# Designing a minibinder for a DUF3861 protein

An arginine stands out on the target, a DUF3861 domain-containing protein from Sphingomonadaceae. Its side chain offers both a positive tip and a greasy stem, and the starting 63-residue minibinder touches it from two helices.

Target sequence: MPHRYRVTVEPLDAENTAAPLVFETANHDELFSIVERIRAKAIVPDDEAASFAIGLKLFTETMLHHRNHPLFANLAPHIGTFMKKLKATPVEES

Starting binder: MSEEIRRAMEELKRRAEEEGQSMARTIYEMMQEEMERTSDEEELDRRLARIIEEYPVLAFDFN

Co-folded model of the target and the binder:
Amino acid sequence: MPHRYRVTVEPLDAENTAAPLVFETANHDELFSIVERIRAKAIVPDDEAASFAIGLKLFTETMLHHRNHPLFANLAPHIGTFMKKLKATPVEES
Amino acid sequence: MSEEIRRAMEELKRRAEEEGQSMARTIYEMMQEEMERTSDEEELDRRLARIIEEYPVLAFDFN
């Protein structure tokens, strides 16, 4: 079964009074564990791990579901190579 | 459809049905969809091989 989430993007700038953007999404991976696994690889600073991991998984989920669109079809082999390398990057011990 | 691809489809079906693996189900459904839409056998084999190569890795826990 896929993992389901509600995503909220809330403006933090005092001058931006827009209501939060809210949407639901499903992912083949449990996202919180992916964030921690990516954080442990230390490819990016700790405070960028969540945005990188969530961005990656949300994007690749869309790419998977729209695989026949030329934008995604042409990109898919390159993202696949990236994912293989990312998954193979060893966890750093702290 | 090549024997190797057919074996892969059966394993994906087993993982989807017996283990409840959502990525295996998604890949199996993609391959079934391609089989319904592509009549040329050589092109079908290429597309199925590409699906197996490119998409399972998008799930971290797929293997």
């Amino acid at each position: 079964m896929p993992h389901r989430y509600r995503v909220t993007v809330e403006p933090l700038d005092a001058e931006n009074t827009a209501a939060p953007l809210v949407f639901e999404t499903a992912n083949h991976d449990e996202l919180f564990s992916i964030v921690e696994r990516i954080r442990a690889k230390a490819i990016v600073p700790d405070d960028e791990a969540a945005s990188f991991a969530i961005g990656l998984k949300l994007f690749t989920e869309t790419m998977l579901h729209h695989r026949n669109h030329p934008l995604f079809a042409n990109l898919a082999p390159h993202i696949g190579t990236f994912m293989k390398k990312l998954k193979a990057t060893p966890v750093e011990e702290s | 459809m090549s024997e190797e691809i057919r074996r892969a489809m059966e394993e994906l079906k087993r993982r989807a049905e017996e283990e409840g693996q959502s990525m295996a189900r998604t890949i199996y459904e993609m391959m079934q969809e391609e089989m319904e839409r592509t009549s040329d056998e050589e092109e079908l084999d290429r597309r199925l091989a590409r699906i197996i190569e490119e998409y399972p890795v998008l799930a971290f826990d797929f293997n």

That arginine is R67. Further along the interface, the binder's C-terminal loop lies against target D29, I34, M83 and K87. All structures and binding effects here are computed, and none has been checked by experiment. Each variant is made from, and compared with, the best design so far, called the reference.

## 1. M30Q+F60Y

Binder M30, in helix 2, rests on target L64 and R67, while loop residue F60 sits in a pocket that includes target I34, I38, M83 and L86. What happens when both become more polar?

Prediction: Binding is greatly reduced, and no reliable pose emerges. Polar groups may be costly against these greasy surfaces, but neither change can be blamed alone.

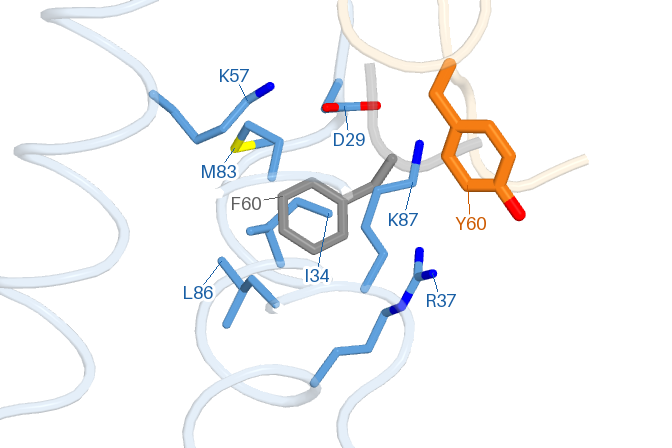
F60Y overlaid on the reference pose near target I34, M83 and L86, with the old side chain gray, the new one orange and target residues blue. The close-ups each come from a single predicted structure, whose polar contacts are dashed; the text goes by what most predictions agree on, which may be fewer bonds.

## 2. A59S+F60W

Binder A59 makes a backbone hydrogen bond to target K87, and F60 occupies the neighboring pocket. How do a hydroxyl and a larger ring fare?

Prediction: Binding is improved, and this variant becomes the reference. S59 adds a hydrogen bond to target D29, while W60 reaches target K41 and leaves K57. The extra bond, a fuller pocket or both could be responsible.

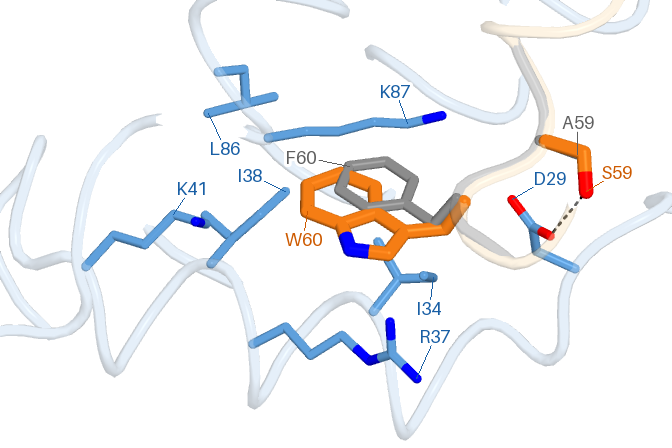
A59S+F60W among target D29, I34, K41 and K87.

## 3. L58A

In helix 3, binder L58 lies against target T60, M63 and L64, with a backbone hydrogen bond to K57. Can alanine do the same job?

Prediction: Binding is sharply reduced. A58 keeps the backbone bond, but of those three neighbors it touches only L64. The shorter side chain probably leaves a hydrophobic hollow unfilled.

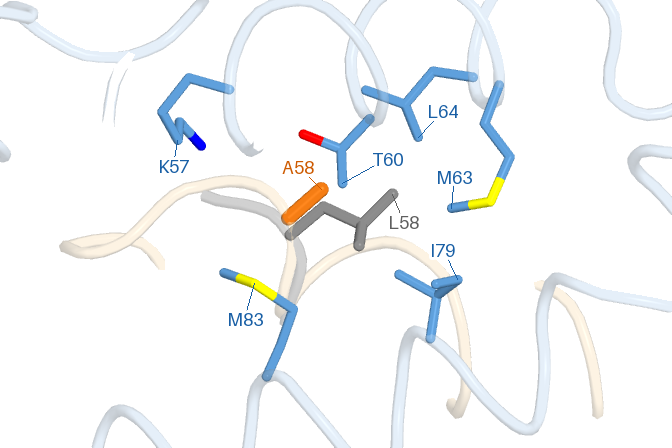
L58A beside target K57, T60, M63 and L64.

## 4. R37T

The binder's R37, in helix 2, only grazes target N68. What follows from making it small and neutral?

Prediction: Binding is essentially unchanged, so the reference stays. T37 finds no lasting partner on the target, suggesting that this position contributes little.

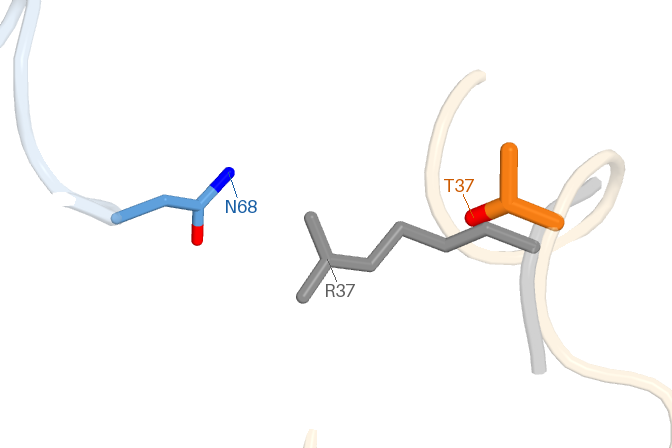
Binder R37T near target N68.

## 5. M23F+V57A

Binder M23, in helix 2, contacts target H28 and L64. V57, in helix 3, nestles among target G80, M83, K84 and K87. What if one grows and the other shrinks?

Prediction: The pair reduces binding. F23 keeps the same partners, whereas A57 retains only K84 and a backbone hydrogen bond to K87. Lost packing is a plausible cause, though F23 may contribute.

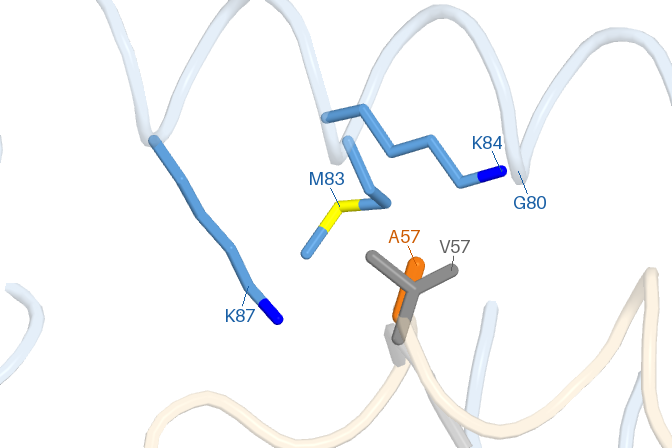
V57A facing target G80, M83, K84 and K87.

## 6. E53I+V57A

Binder E53, in helix 3, forms a salt bridge with target K84, which V57 also touches. Does the same alanine behave differently with isoleucine a turn away?

Prediction: Binding is reduced here too. I53 merely brushes K84, and A57 sheds the same contacts as before. The shared V57A invites suspicion, but the missing salt bridge could also matter.

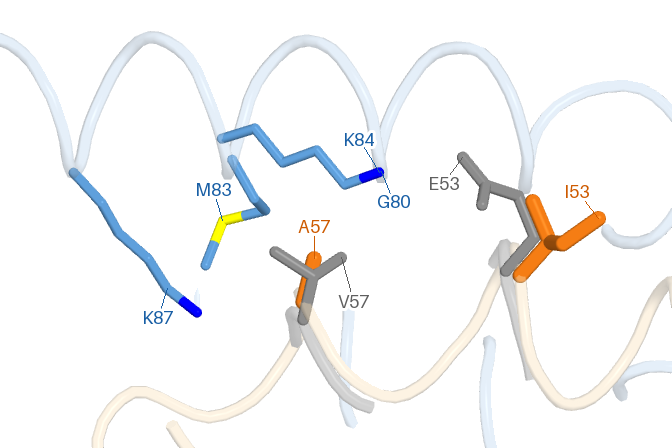
E53I+V57A near target G80, M83, K84 and K87.

## 7. G20M

Binder G20 sits in the loop before helix 2, in faint contact with target M1. What does adding a side chain do?

Prediction: Binding is greatly reduced, with no dependable placement of the binder. The contacts do not explain this; perhaps the loop needs a backbone shape that glycine adopts most easily.

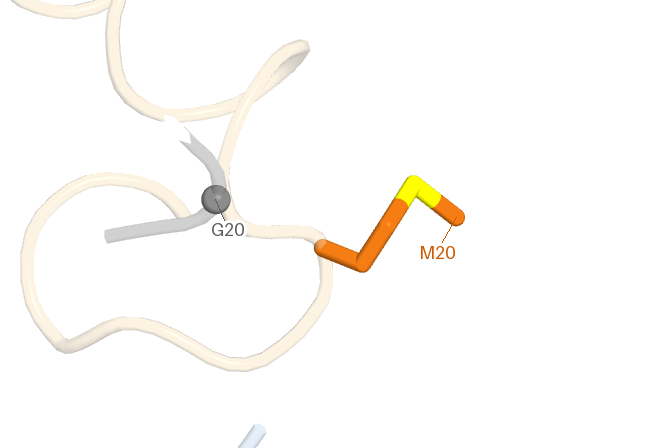
G20M overlaid on the reference pose, with no target residue close enough to draw.

## 8. E54N

Binder E54, in helix 3, leans on target P77. How does a shorter, uncharged side chain compare?

Prediction: The change improves binding and joins the reference. N54 touches target A76 as well as P77. Neither offers a countercharge, so a neutral amide likely suits them better than a carboxylate, which is costly to draw out of water.

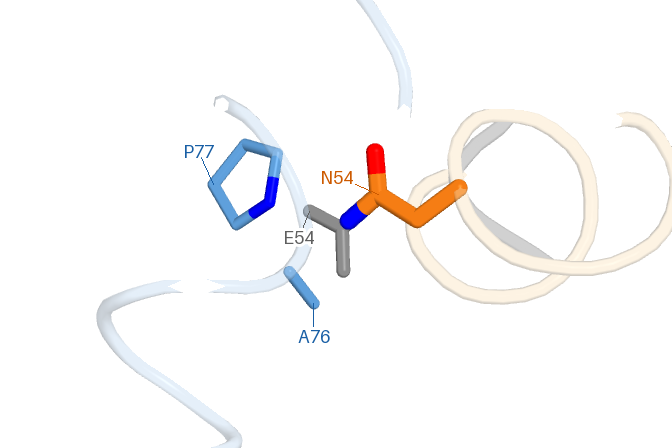
E54N against target A76 and P77.

## 9. Y55M+W60Y

Binder Y55, in helix 3, spans target L64, R67 and A76, while W60 fills the pocket around target I34. Will smaller side chains serve?

Prediction: Binding is strongly reduced. M55 loses A76, Y60 no longer packs against target D29 or K41, and binder E53 loses its salt bridge. Thinner packing at either position could account for the drop.

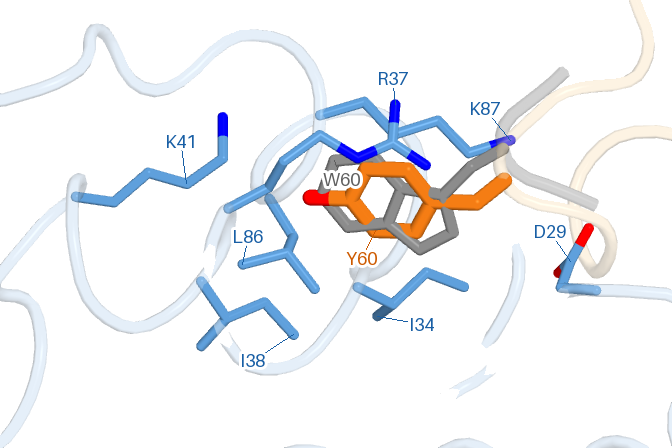
W60Y amid target D29, I34, K41 and L86.

## 10. M30N+N63D

Binder M30 touches target L64 and R67, with a backbone hydrogen bond to the latter. The binder's terminal N63 has no stable partner. What comes of an amide at 30 and an acid at 63?

Prediction: Binding is improved, and both changes carry forward. N30 keeps R67 but releases L64, while D63 forms a salt bridge with target K87. Binder D61 trades its bridge to target R37 for a backbone hydrogen bond to D29. The new charge pair may drive the gain, though neither change is tested alone.

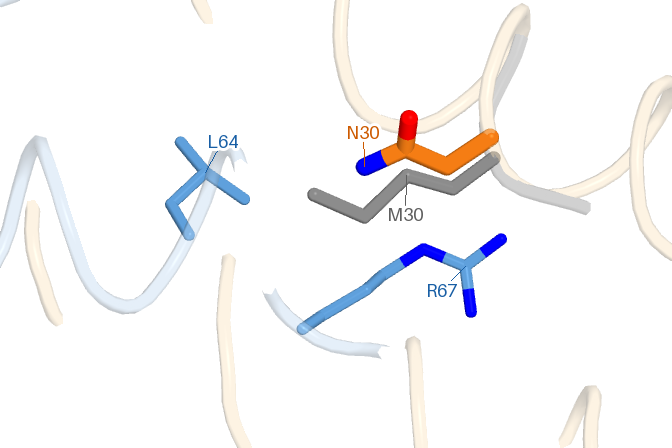
M30N beside target L64 and R67.

## 11. N54E

Binder N54 rests on target A76 and P77. With the reference now altered elsewhere, what does restoring glutamate do?

Prediction: The reversal greatly reduces binding. E54 hardly reaches either residue, and neighboring E53 loses its bridge to target K84. This supports the inference that the patch prefers a short, neutral side chain.

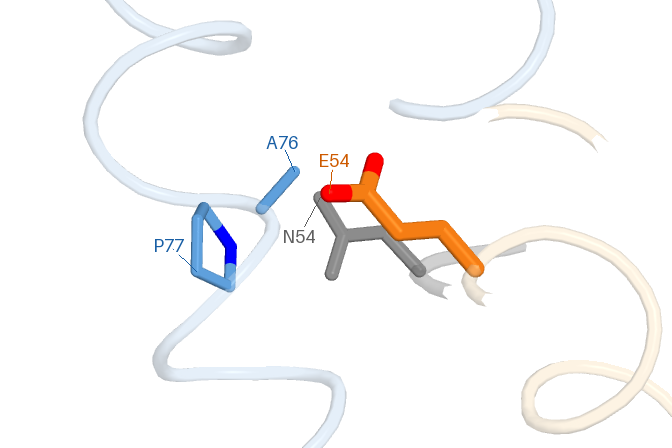
N54E beside target A76 and P77.

## 12. R37D+Y55M

Binder R37 now lies near the like charge of target R67, and Y55 covers target L64, R67 and A76. What if a charge reversal accompanies methionine?

Prediction: Binding is reduced by a wide margin. D37 makes no persistent contact, M55 holds only L64, and binder E33 loses its salt bridge to R67. Losing the ring may outweigh any relief from repulsion, although the two effects are not separated.

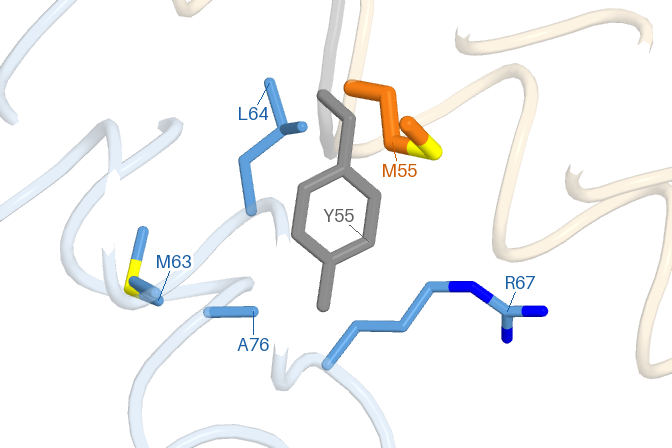
Y55M near target M63, L64, R67 and A76.

## 13. E34A+D63S

Binder E34, in helix 2, pairs with target R67, as D63 does with target K87. How does the interface respond without these two charges?

Prediction: Binding is greatly reduced. A34 scarcely meets R67, and S63 has no steady partner. Binder D61 regains its bridge to target R37, apparently without compensating. At least one of the removed acids probably matters considerably.

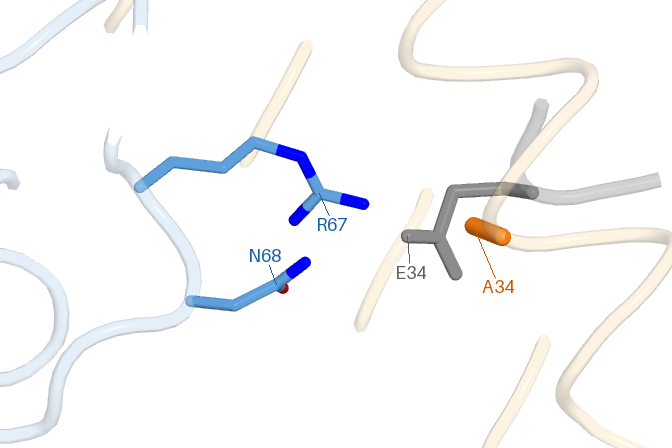
E34A near target R67 and N68.

## 14. R37E+Y55F

Binder R37 sits close to target R67, which Y55 contacts along with L64 and A76. What results from reversing the charge and removing the ring's hydroxyl?

Prediction: Binding is about unchanged, and the reference is kept. F55 preserves tyrosine's partners and adds target M63, while E37 just skims target N68. The hydroxyl looks dispensable, unless the changes offset each other.

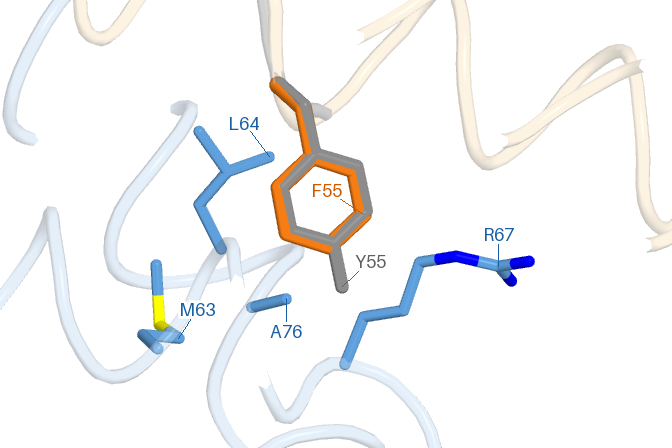
Y55F against target M63, L64, R67 and A76.

## 15. E34K+Y55E

Binder E34 forms a salt bridge with target R67, and Y55 lies against that same arginine. Can the acid move to 55, with lysine taking its place?

Prediction: Binding is severely reduced, leaving no trustworthy pose. K34 might repel R67, and E55 would put a charge against hydrophobic target L64; either could be enough.

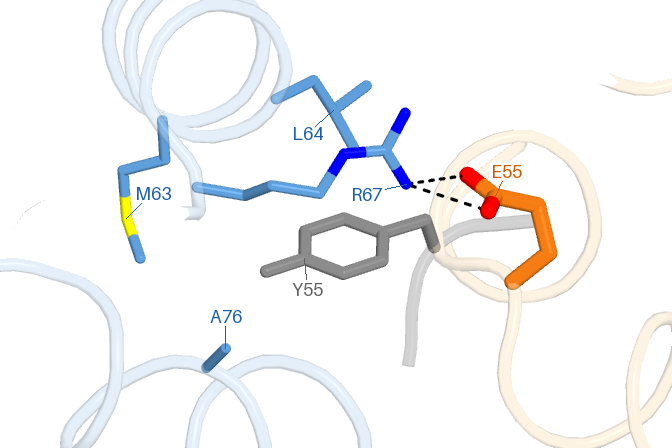
Y55E with target M63, L64, R67 and A76.

## 16. L58W

Binder L58 now touches target T60 and M63 and keeps its backbone hydrogen bond to K57. What does a larger hydrophobic side chain bring?

Prediction: Tryptophan greatly reduces binding. W58 meets target M63 and L64 but loses T60 and the backbone bond, and binder E53, D61 and D63 each lose a contact. Since alanine also fares poorly, the hollow seems to select for size.

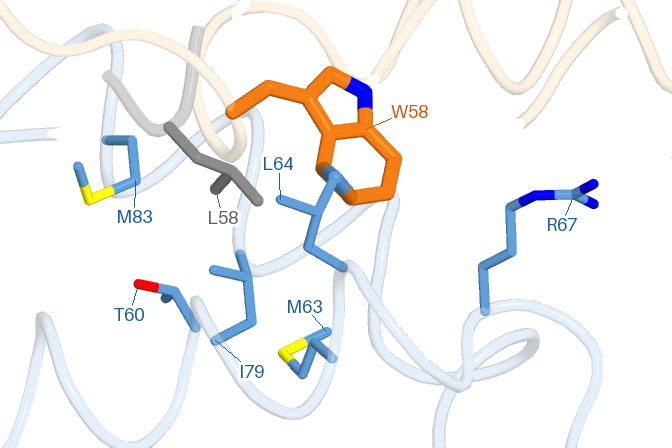
L58W among target T60, M63, L64 and M83.

## What this target wants

The best design is variant 10, carrying M30N+E54N+A59S+F60W+N63D. Its predicted binding is greatly improved over the start, and its interface is modeled with confidence.

Final binder: MSEEIRRAMEELKRRAEEEGQSMARTIYENMQEEMERTSDEEELDRRLARIIENYPVLSWDFD

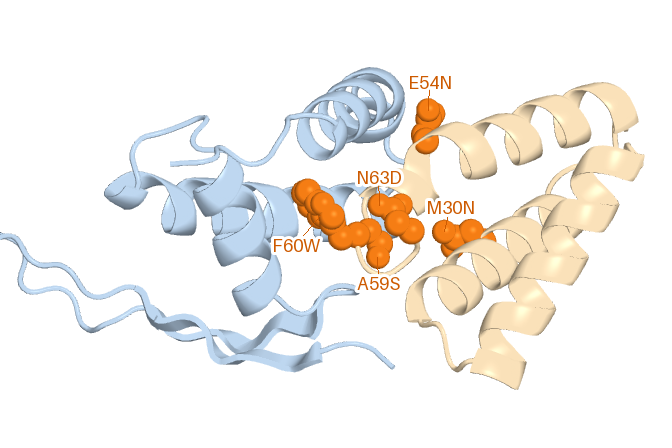
The final complex, with the target pale blue, the binder pale orange and side chains that differ from the start as orange spheres.

In the binder's helix 3, the predictions most clearly favor leucine at 58, against target T60 and M63, and neutral asparagine at 54, against target A76 and P77. Paired changes suggest an aromatic ring at 55, valine at 57, and serine at 59 beside tryptophan at 60, which occupies the pocket lined by target I34, M83 and L86.

Around this core, the favored design meets the target's positive charges with acids: binder E33 and E34 pair with R67, E53 with K84, and D63 with K87. Their individual contributions remain unresolved, and binder position 37 appears comparatively tolerant.

The predictions argue against replacing binder G20 with a bulky residue, making 58 much smaller or larger, or returning glutamate to 54. Less directly, they disfavor tyrosine at 60, losing the ring at 55, and removing the acids at 34 and 63 together.